# Mutations in a minibinder against a Tetragenococcus halophilus histidine kinase

Target, histidine kinase from Tetragenococcus halophilus: MAKRLEILVVCGNGAVTSTVVLNKIKDALQKEGIQAKITQKRVAEGAQALESKKFDLAVSTAGQNFAQDSDVPVLNGVPFLTGVGQESVISQIVELAND

Starting binder: QRLRLENEEEFAFFIEFFFDAALDNGLRPRFREEGNRLYFYVNGHPWAIFVREPDGGWTLYLIAASRADSPPLRTFARLLLEFFDEFKRRKANQ

Predicted structure:
Amino acid sequence: MAKRLEILVVCGNGAVTSTVVLNKIKDALQKEGIQAKITQKRVAEGAQALESKKFDLAVSTAGQNFAQDSDVPVLNGVPFLTGVGQESVISQIVELAND
Amino acid sequence: QRLRLENEEEFAFFIEFFFDAALDNGLRPRFREEGNRLYFYVNGHPWAIFVREPDGGWTLYLIAASRADSPPLRTFARLLLEFFDEFKRRKANQ
């Protein structure tokens, strides 16, 4: 059975940047054999998204304030834009998938 | 021109802006790390350098816009300068 993660991707500027982050996460998790459903939102919509359904984690390029009332782990999405340090973020996602 | 970015939040803010502004203009943004420098490229030419400082911040250098040889690149160059100037103004009010 494939592991299935519910991931929220949050960016400050809207769909274009969050789509890039989403696609990089999807490609990395596919290589790891991990199934994921990825929802993308702007930071202004992030808190409502977390209230409307349960996510296993969030990945954000716009800080963590949208999740201040939630227990969802928030990982830094900037490495997916720069290409620097994204393997560490991927490893953290994989670790959360095995919980 | 150059600008000091004091922390990771300011760094993330500029990374997202540069990436998004390029994509909104149909350009192809790329980053490449070399030592303590993070180069920002658009269409194969460098436009900015983020230098990681020993104290944990970054120095951002904008490279001259003489390579803005098409309408999307001229628009992008203008957006970079306007954003840079706006950030300076906001920091002056802190």

Every structure and binding outcome here was predicted, and nothing was measured.

## Phenylalanine 31 to glutamine

Consider first phenylalanine 31 to glutamine, in the binder's second strand, where the ring had packed against target Leu81 and Thr82. The mutation severely hurt predicted binding relative to the starting design. No reliable bound arrangement emerged, probably because a polar amide was a poor substitute for a broad hydrophobic surface.

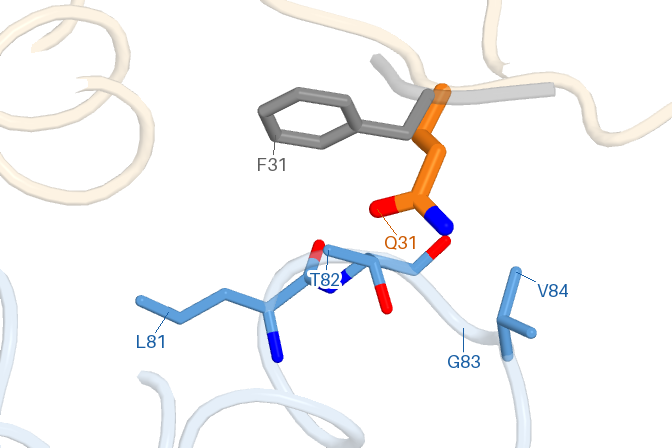
Phenylalanine 31 to glutamine, overlaid on the earlier pose near target Leu81, Thr82 and Val84, with the old side chain gray, the new one orange and target residues blue. Dashes in these pictures mark polar contacts in a single prediction; a bond that most other predictions lack is treated as absent in the text.

## Isoleucine 15 to valine

Ile15, in the binder's first helix, lay against target Val78, Leu81 and Thr82. Changing it to valine produced about equivalent predicted binding, so the starting sequence remained the best design so far. Valine lost Val78 but kept Leu81 and Thr82, suggesting that a slightly smaller branched hydrocarbon sufficed.

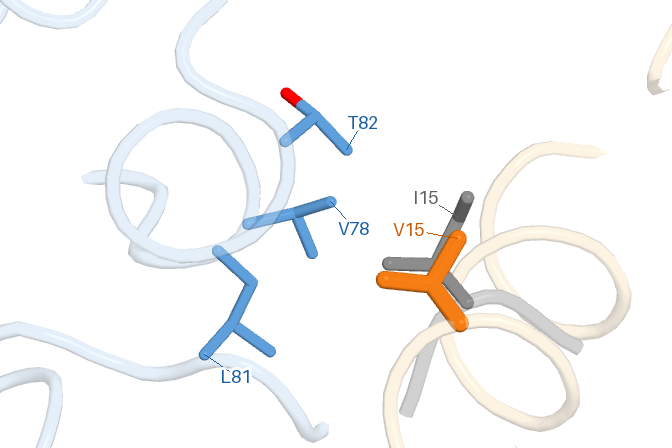
Isoleucine 15 to valine, beside target Val78, Leu81 and Thr82.

## Phenylalanine 19 to tyrosine and leucine 38 to tyrosine

Binder Phe19, in the first helix, contacted target Val20 and Leu81, while binder Leu38, in the third strand, met target Thr82. With both changed to tyrosine, predicted binding deteriorated. The mutant could not be placed confidently. Extra bulk or a buried hydroxyl may have interfered at either site.

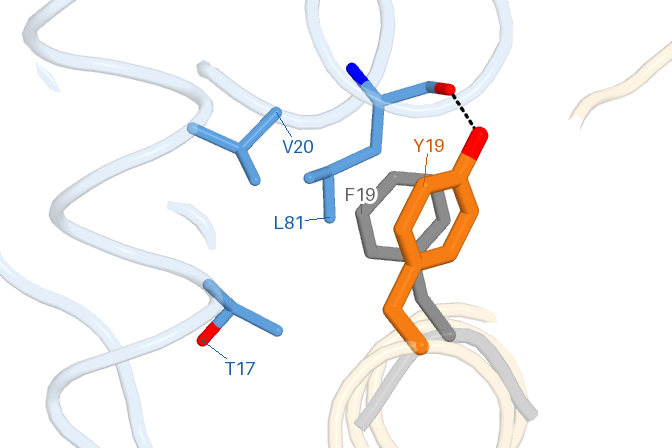
Phenylalanine 19 to tyrosine, beside target Thr17, Val20 and Leu81.

## Phenylalanine 19 to arginine

Replacing binder Phe19 with arginine, in the position facing target Val20 and Leu81, was highly unfavorable for predicted binding. The model found no dependable complex. Those hydrocarbon side chains presumably could not compensate a charged group for the water it would lose.

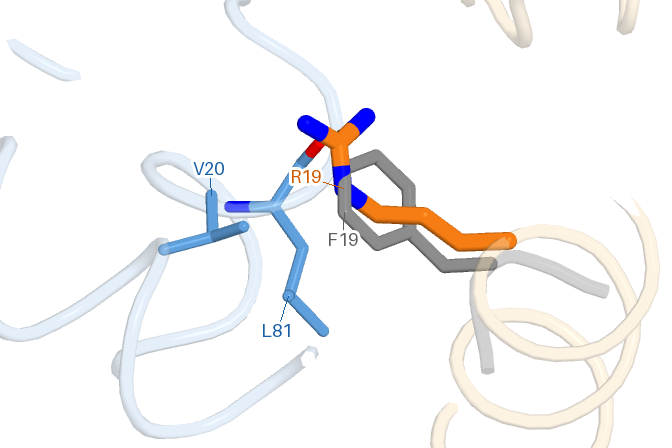
Phenylalanine 19 to arginine, beside target Val20 and Leu81.

## Phenylalanine 11 to arginine and isoleucine 15 to asparagine

In the binder's first helix, Phe11 grazed target Val78, and Ile15 covered target Val78, Leu81 and Thr82. With arginine and asparagine in their respective places, the best design so far was predicted to be much the better binder. The mutant's placement was uncertain. Both mutations brought polar groups to a largely hydrophobic patch, and either could have been responsible.

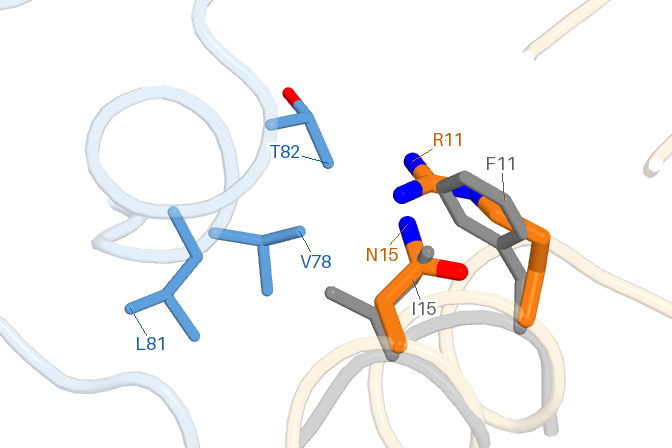
Isoleucine 15 to asparagine and phenylalanine 11 to arginine, overlaid on the earlier pose near target Val78, Leu81 and Thr82.

## Isoleucine 49 to valine

Ile49, in the binder's fourth strand, had no lasting contact with the target. Shortening it to valine amounted to a neutral change in predicted binding and was not retained. Valine also stayed clear of the target, which probably explained the indifference.

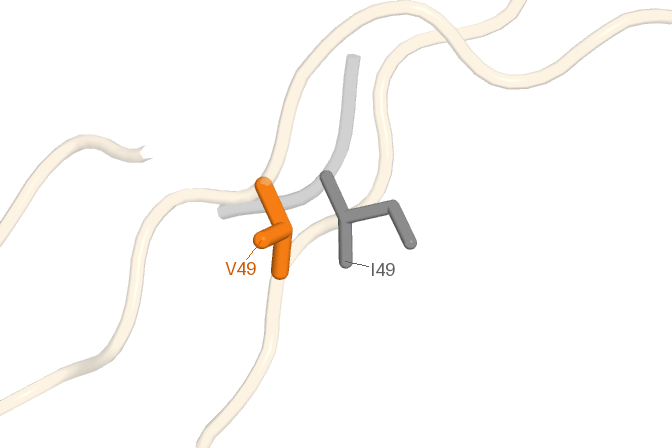
Isoleucine 49 to valine, with no target residue close enough to draw.

## Aspartate 20 to glutamine

Next came aspartate 20 to glutamine in the binder's first helix. Aspartate had hydrogen-bonded to target Asn13 and Thr17 and rested against Asn13. The mutation left predicted binding essentially unchanged and was set aside. Glutamine instead packed against target Val16 and bonded to the Thr17 backbone, while binder Glu16 gained a hydrogen bond to target Asn13. The new interactions apparently balanced those lost.

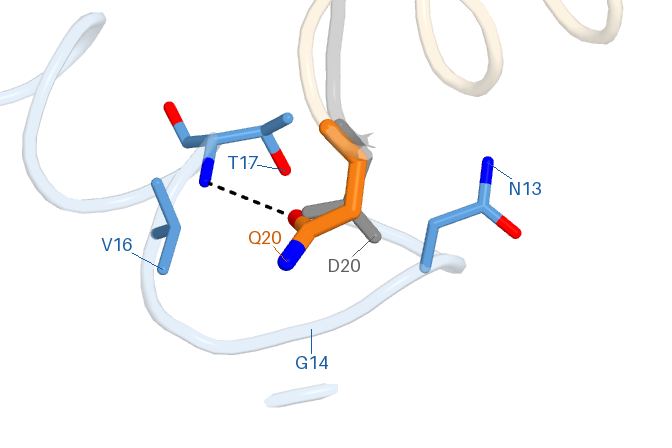
Aspartate 20 to glutamine, beside target Asn13, Gly14, Val16 and Thr17.

## Isoleucine 15 to tyrosine and leucine 23 to isoleucine

Binder Ile15 sat on target Val78, Leu81 and Thr82, and binder Leu23, farther along the helix, on target Val16. Tyrosine at 15 with isoleucine at 23 produced far looser predicted binding than the best design so far. No convincing pose appeared. The large ring may have crowded the interface, although altered branching at 23 could also have contributed.

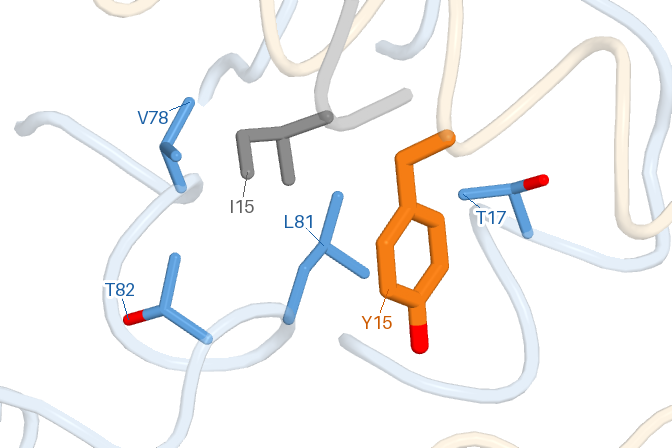
Isoleucine 15 to tyrosine, beside target Thr17, Val78, Leu81 and Thr82.

## Isoleucine 15 to glutamine

Binder Ile15 was then changed alone, putting glutamine at its site against target Val78, Leu81 and Thr82. Predicted binding deteriorated sharply, and the bound arrangement became uncertain. Since valine had been tolerated, this position probably needed a compact nonpolar side chain more than isoleucine's exact shape.

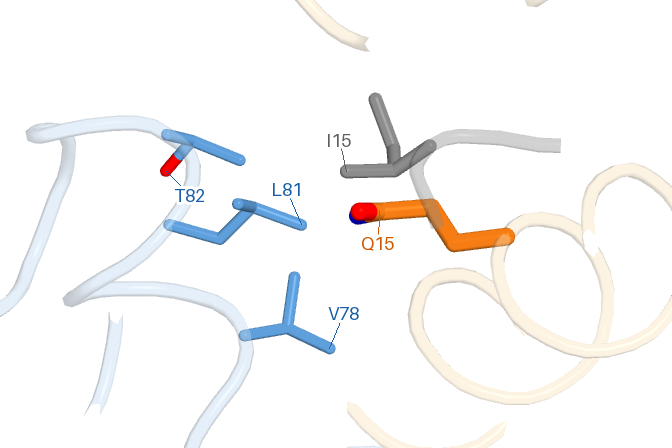
Isoleucine 15 to glutamine, beside target Val78, Leu81 and Thr82.

## Leucine 73 to glutamate

Leu73, in the binder's second helix, made no persistent target contact. Its mutation to glutamate was neutral for predicted binding and was not carried forward. The new charge evidently lay too far from the interface to matter.

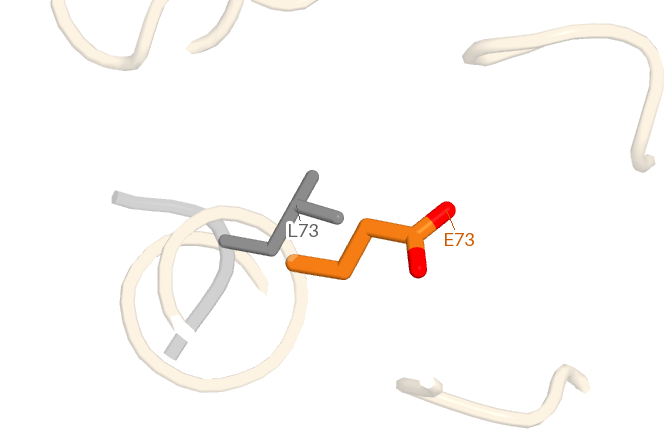
Leucine 73 to glutamate, with no target residue within drawing range.

## Isoleucine 15 to tyrosine and glutamate 33 to glutamine

This mutant put tyrosine in place of binder Ile15, which touched target Val78, Leu81 and Thr82, and glutamine in place of binder Glu33, a second-strand residue against target Val84. The best design so far was predicted to outperform it by a wide margin. Again no trustworthy complex formed. Tyrosine 15, shared with an earlier poor mutant, was the likelier cause, though it was never tested alone.

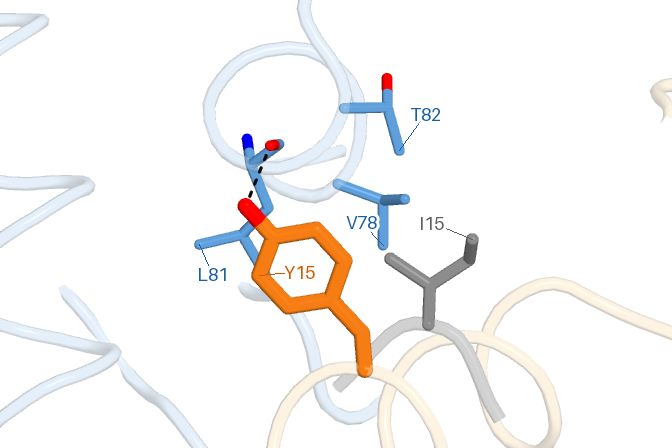
Isoleucine 15 to tyrosine, near target Val78, Leu81 and Thr82.

## Isoleucine 15 to tryptophan and aspartate 20 to glutamate

Tryptophan replaced binder Ile15 against target Val78, Leu81 and Thr82, while glutamate replaced binder Asp20, the hydrogen-bonding partner of target Asn13 and Thr17. In sum, the pair was a large predicted setback, with no well-defined pose. Tryptophan was plausibly too big for a site that suited isoleucine and valine, but glutamate's own effect could not be separated.

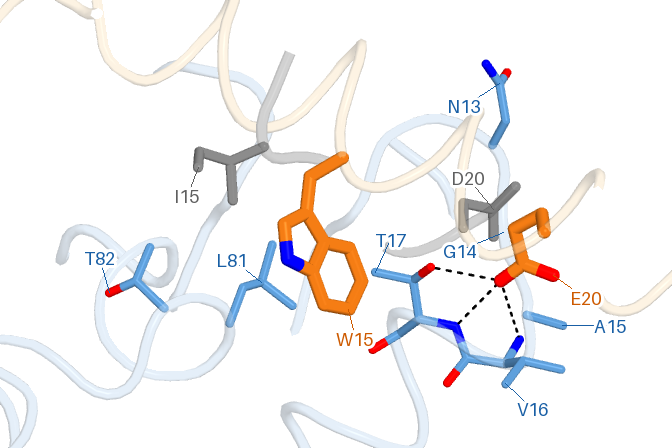
Aspartate 20 to glutamate and isoleucine 15 to tryptophan, near target Asn13, Val16, Thr17, Leu81 and Thr82.

## Phenylalanine 31 to tyrosine

Consider now phenylalanine 31 to tyrosine, which added only a hydroxyl to the binder ring lying on target Leu81 and Thr82. It greatly hurt predicted binding, leaving the binder without a reliable placement. Together with the glutamine result, this suggested a snug site with little tolerance for polar groups.

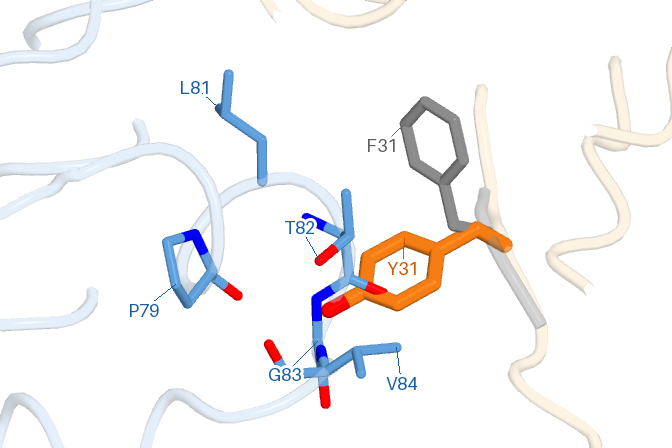
Phenylalanine 31 to tyrosine, overlaid on the earlier pose near target Leu81, Thr82, Gly83 and Val84.

## Phenylalanine 17 to alanine and aspartate 20 to glutamate

Binder Phe17, in the first helix, had no steady target contact, whereas binder Asp20 bonded to target Asn13 and Thr17. Alanine at 17 with glutamate at 20 produced tighter predicted binding, and this mutant became the best design so far.

Alanine stayed off the target. Glutamate gave up Asn13, packed against target Val16, and hydrogen-bonded to both the backbone and side chain of target Thr17. Binder Phe11 also settled onto target Val78. The extra methylene may have let the carboxylate reach better-placed hydrogen-bond donors, although neither mutation was tested alone.

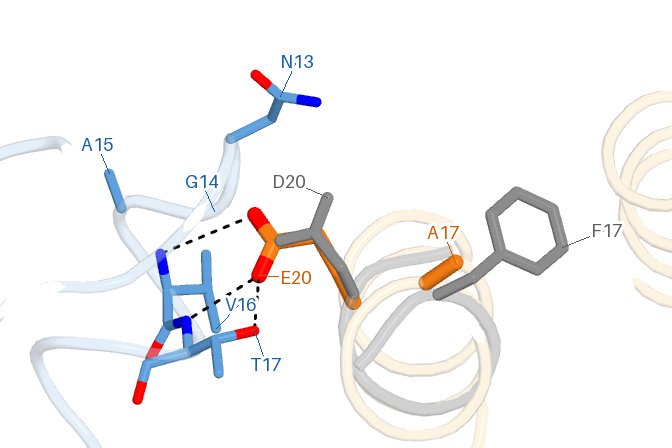
Aspartate 20 to glutamate and phenylalanine 17 to alanine, with target Asn13, Gly14, Val16 and Thr17.

## Aspartate 24 to arginine

Asp24, in the binder's first helix, only brushed target Val16. With arginine there, predicted binding improved over the best design so far, and the mutation was kept. Arginine also made only glancing contact with Val16, and binder Phe11 lost its packing on target Val78, so the contacts did not explain the gain. Relief of repulsion with binder Glu20, a helical turn away, was one possibility.

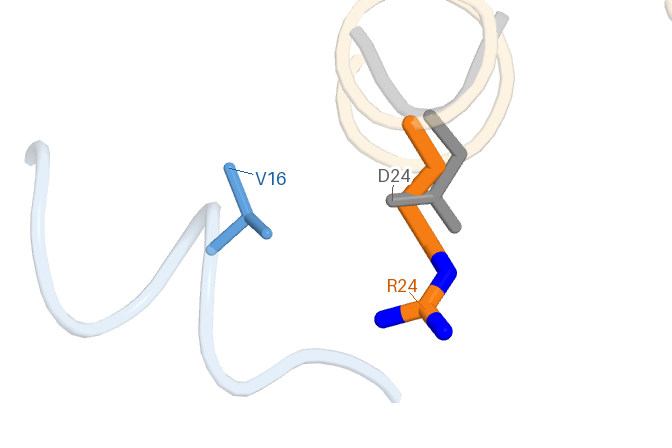
Aspartate 24 to arginine, beside target Val16.

## Phenylalanine 19 to valine and glutamate 33 to glutamine

By now binder Phe19 touched target Thr17, Val20 and Leu81, and binder Glu33 still met target Val84. Valine at 19 with glutamine at 33 was favorable for predicted binding, and both joined the best design so far.

Valine kept only Thr17, glutamine stayed on Val84, and binder Leu38 left target Thr82. This reduced packing offered no direct explanation. A smaller nonpolar residue may have let the helix seat better, or an uncharged amide may have suited Val84 better. The pairing left the credit unresolved.

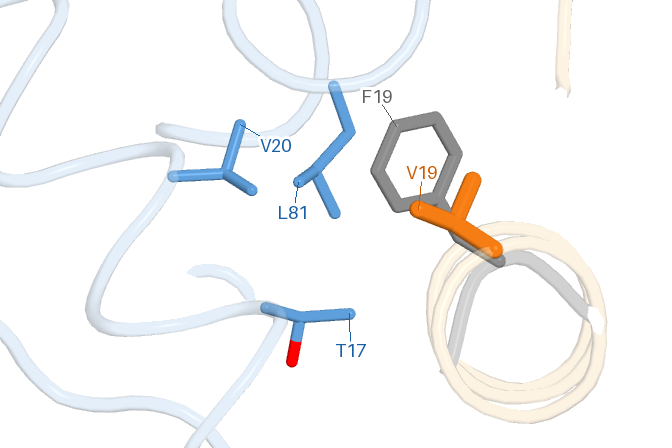
Phenylalanine 19 to valine, beside target Thr17, Val20 and Leu81.

## Glutamate 8 to tyrosine and glutamate 20 to methionine

In the binder's first helix, Glu8 hydrogen-bonded to target Asn76. Binder Glu20 packed against target Gly14, Val16 and Thr17, bonding to the backbone of Val16 and Thr17 and to the Thr17 side chain. With tyrosine at 8 and methionine at 20, the best design so far remained the better predicted binder.

Tyrosine preserved the Asn76 bond and added packing on target Asn76 and Val78, but methionine scarcely reached Thr17. Losing the hydrogen bonds at 20 probably outweighed anything gained at 8.

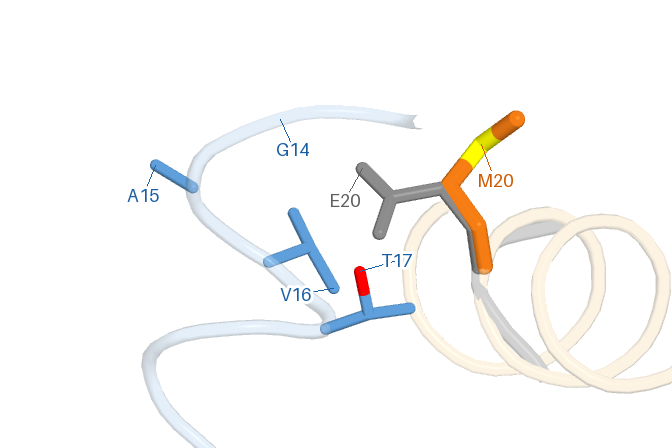
Glutamate 20 to methionine, beside target Gly14, Ala15, Val16 and Thr17.

## Glutamine 1 to serine and phenylalanine 11 to tyrosine

Serine replaced the binder's terminal Gln1, which had no stable target contact, and tyrosine replaced binder Phe11, by then back against target Val78. The net predicted effect was neutral, and neither mutation was kept. Serine remained uninvolved and tyrosine maintained the Val78 contact, so this site apparently had room for a hydroxyl.

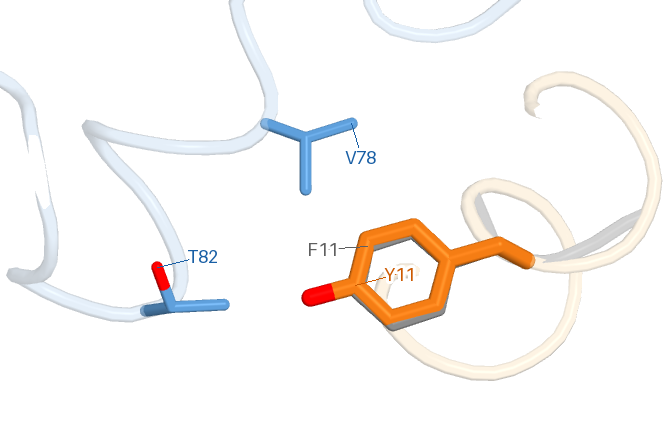
Phenylalanine 11 to tyrosine, beside target Val78 and Thr82.

## Proline 46 to leucine

Proline 46 to leucine altered a residue in the binder's fourth strand that did not consistently touch the target. It made no appreciable difference to predicted binding and was not adopted. Leucine likewise found no steady partner on the target.

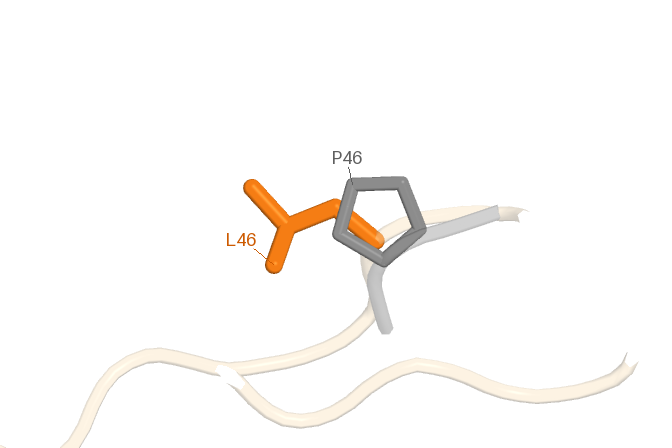
Proline 46 to leucine, with no target residue near enough to show.

## What the target wants from a binder

The best design overall carried phenylalanine 17 to alanine, phenylalanine 19 to valine, aspartate 20 to glutamate, aspartate 24 to arginine and glutamate 33 to glutamine. It was predicted to bind far better than the start, with a confidently modelled interface.

Final binder: QRLRLENEEEFAFFIEAFVEAALRNGLRPRFRQEGNRLYFYVNGHPWAIFVREPDGGWTLYLIAASRADSPPLRTFARLLLEFFDEFKRRKANQ

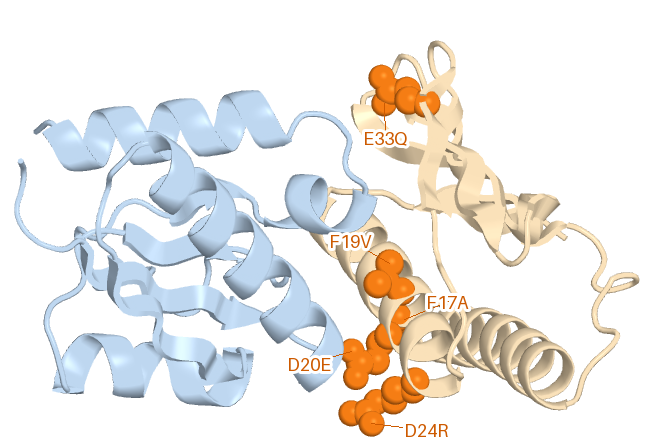
The final complex, with the target pale blue, the binder pale orange and side chains that differ from the start as orange spheres.

The predictions favored close hydrophobic packing on target Val78, Leu81 and Thr82. This came from isoleucine or valine at binder position 15 and phenylalanine at 31, supported by an aromatic ring at 11.

They also favored hydrogen-bond acceptors facing the target loop and helix from Gly12 to Thr17. Binder Glu16, never mutated, bonded to the backbone of target Gly12 and Asn13 and to Thr17 and Thr61. Binder Glu20 engaged target Val16 and Thr17, with the small, nonpolar binder Val19 beside it. Around these, binder Leu23 and Arg24 lay against target Val16, binder Gln33 against target Val84, and binder Glu8 bonded to target Asn76.

The predictions argued against polar or aromatic residues at binder position 15, glutamine or even tyrosine at 31, arginine at 19, and a side chain unable to form good hydrogen bonds at 20. The evidence on aromatics at 15 and on methionine at 20 came only from paired mutations.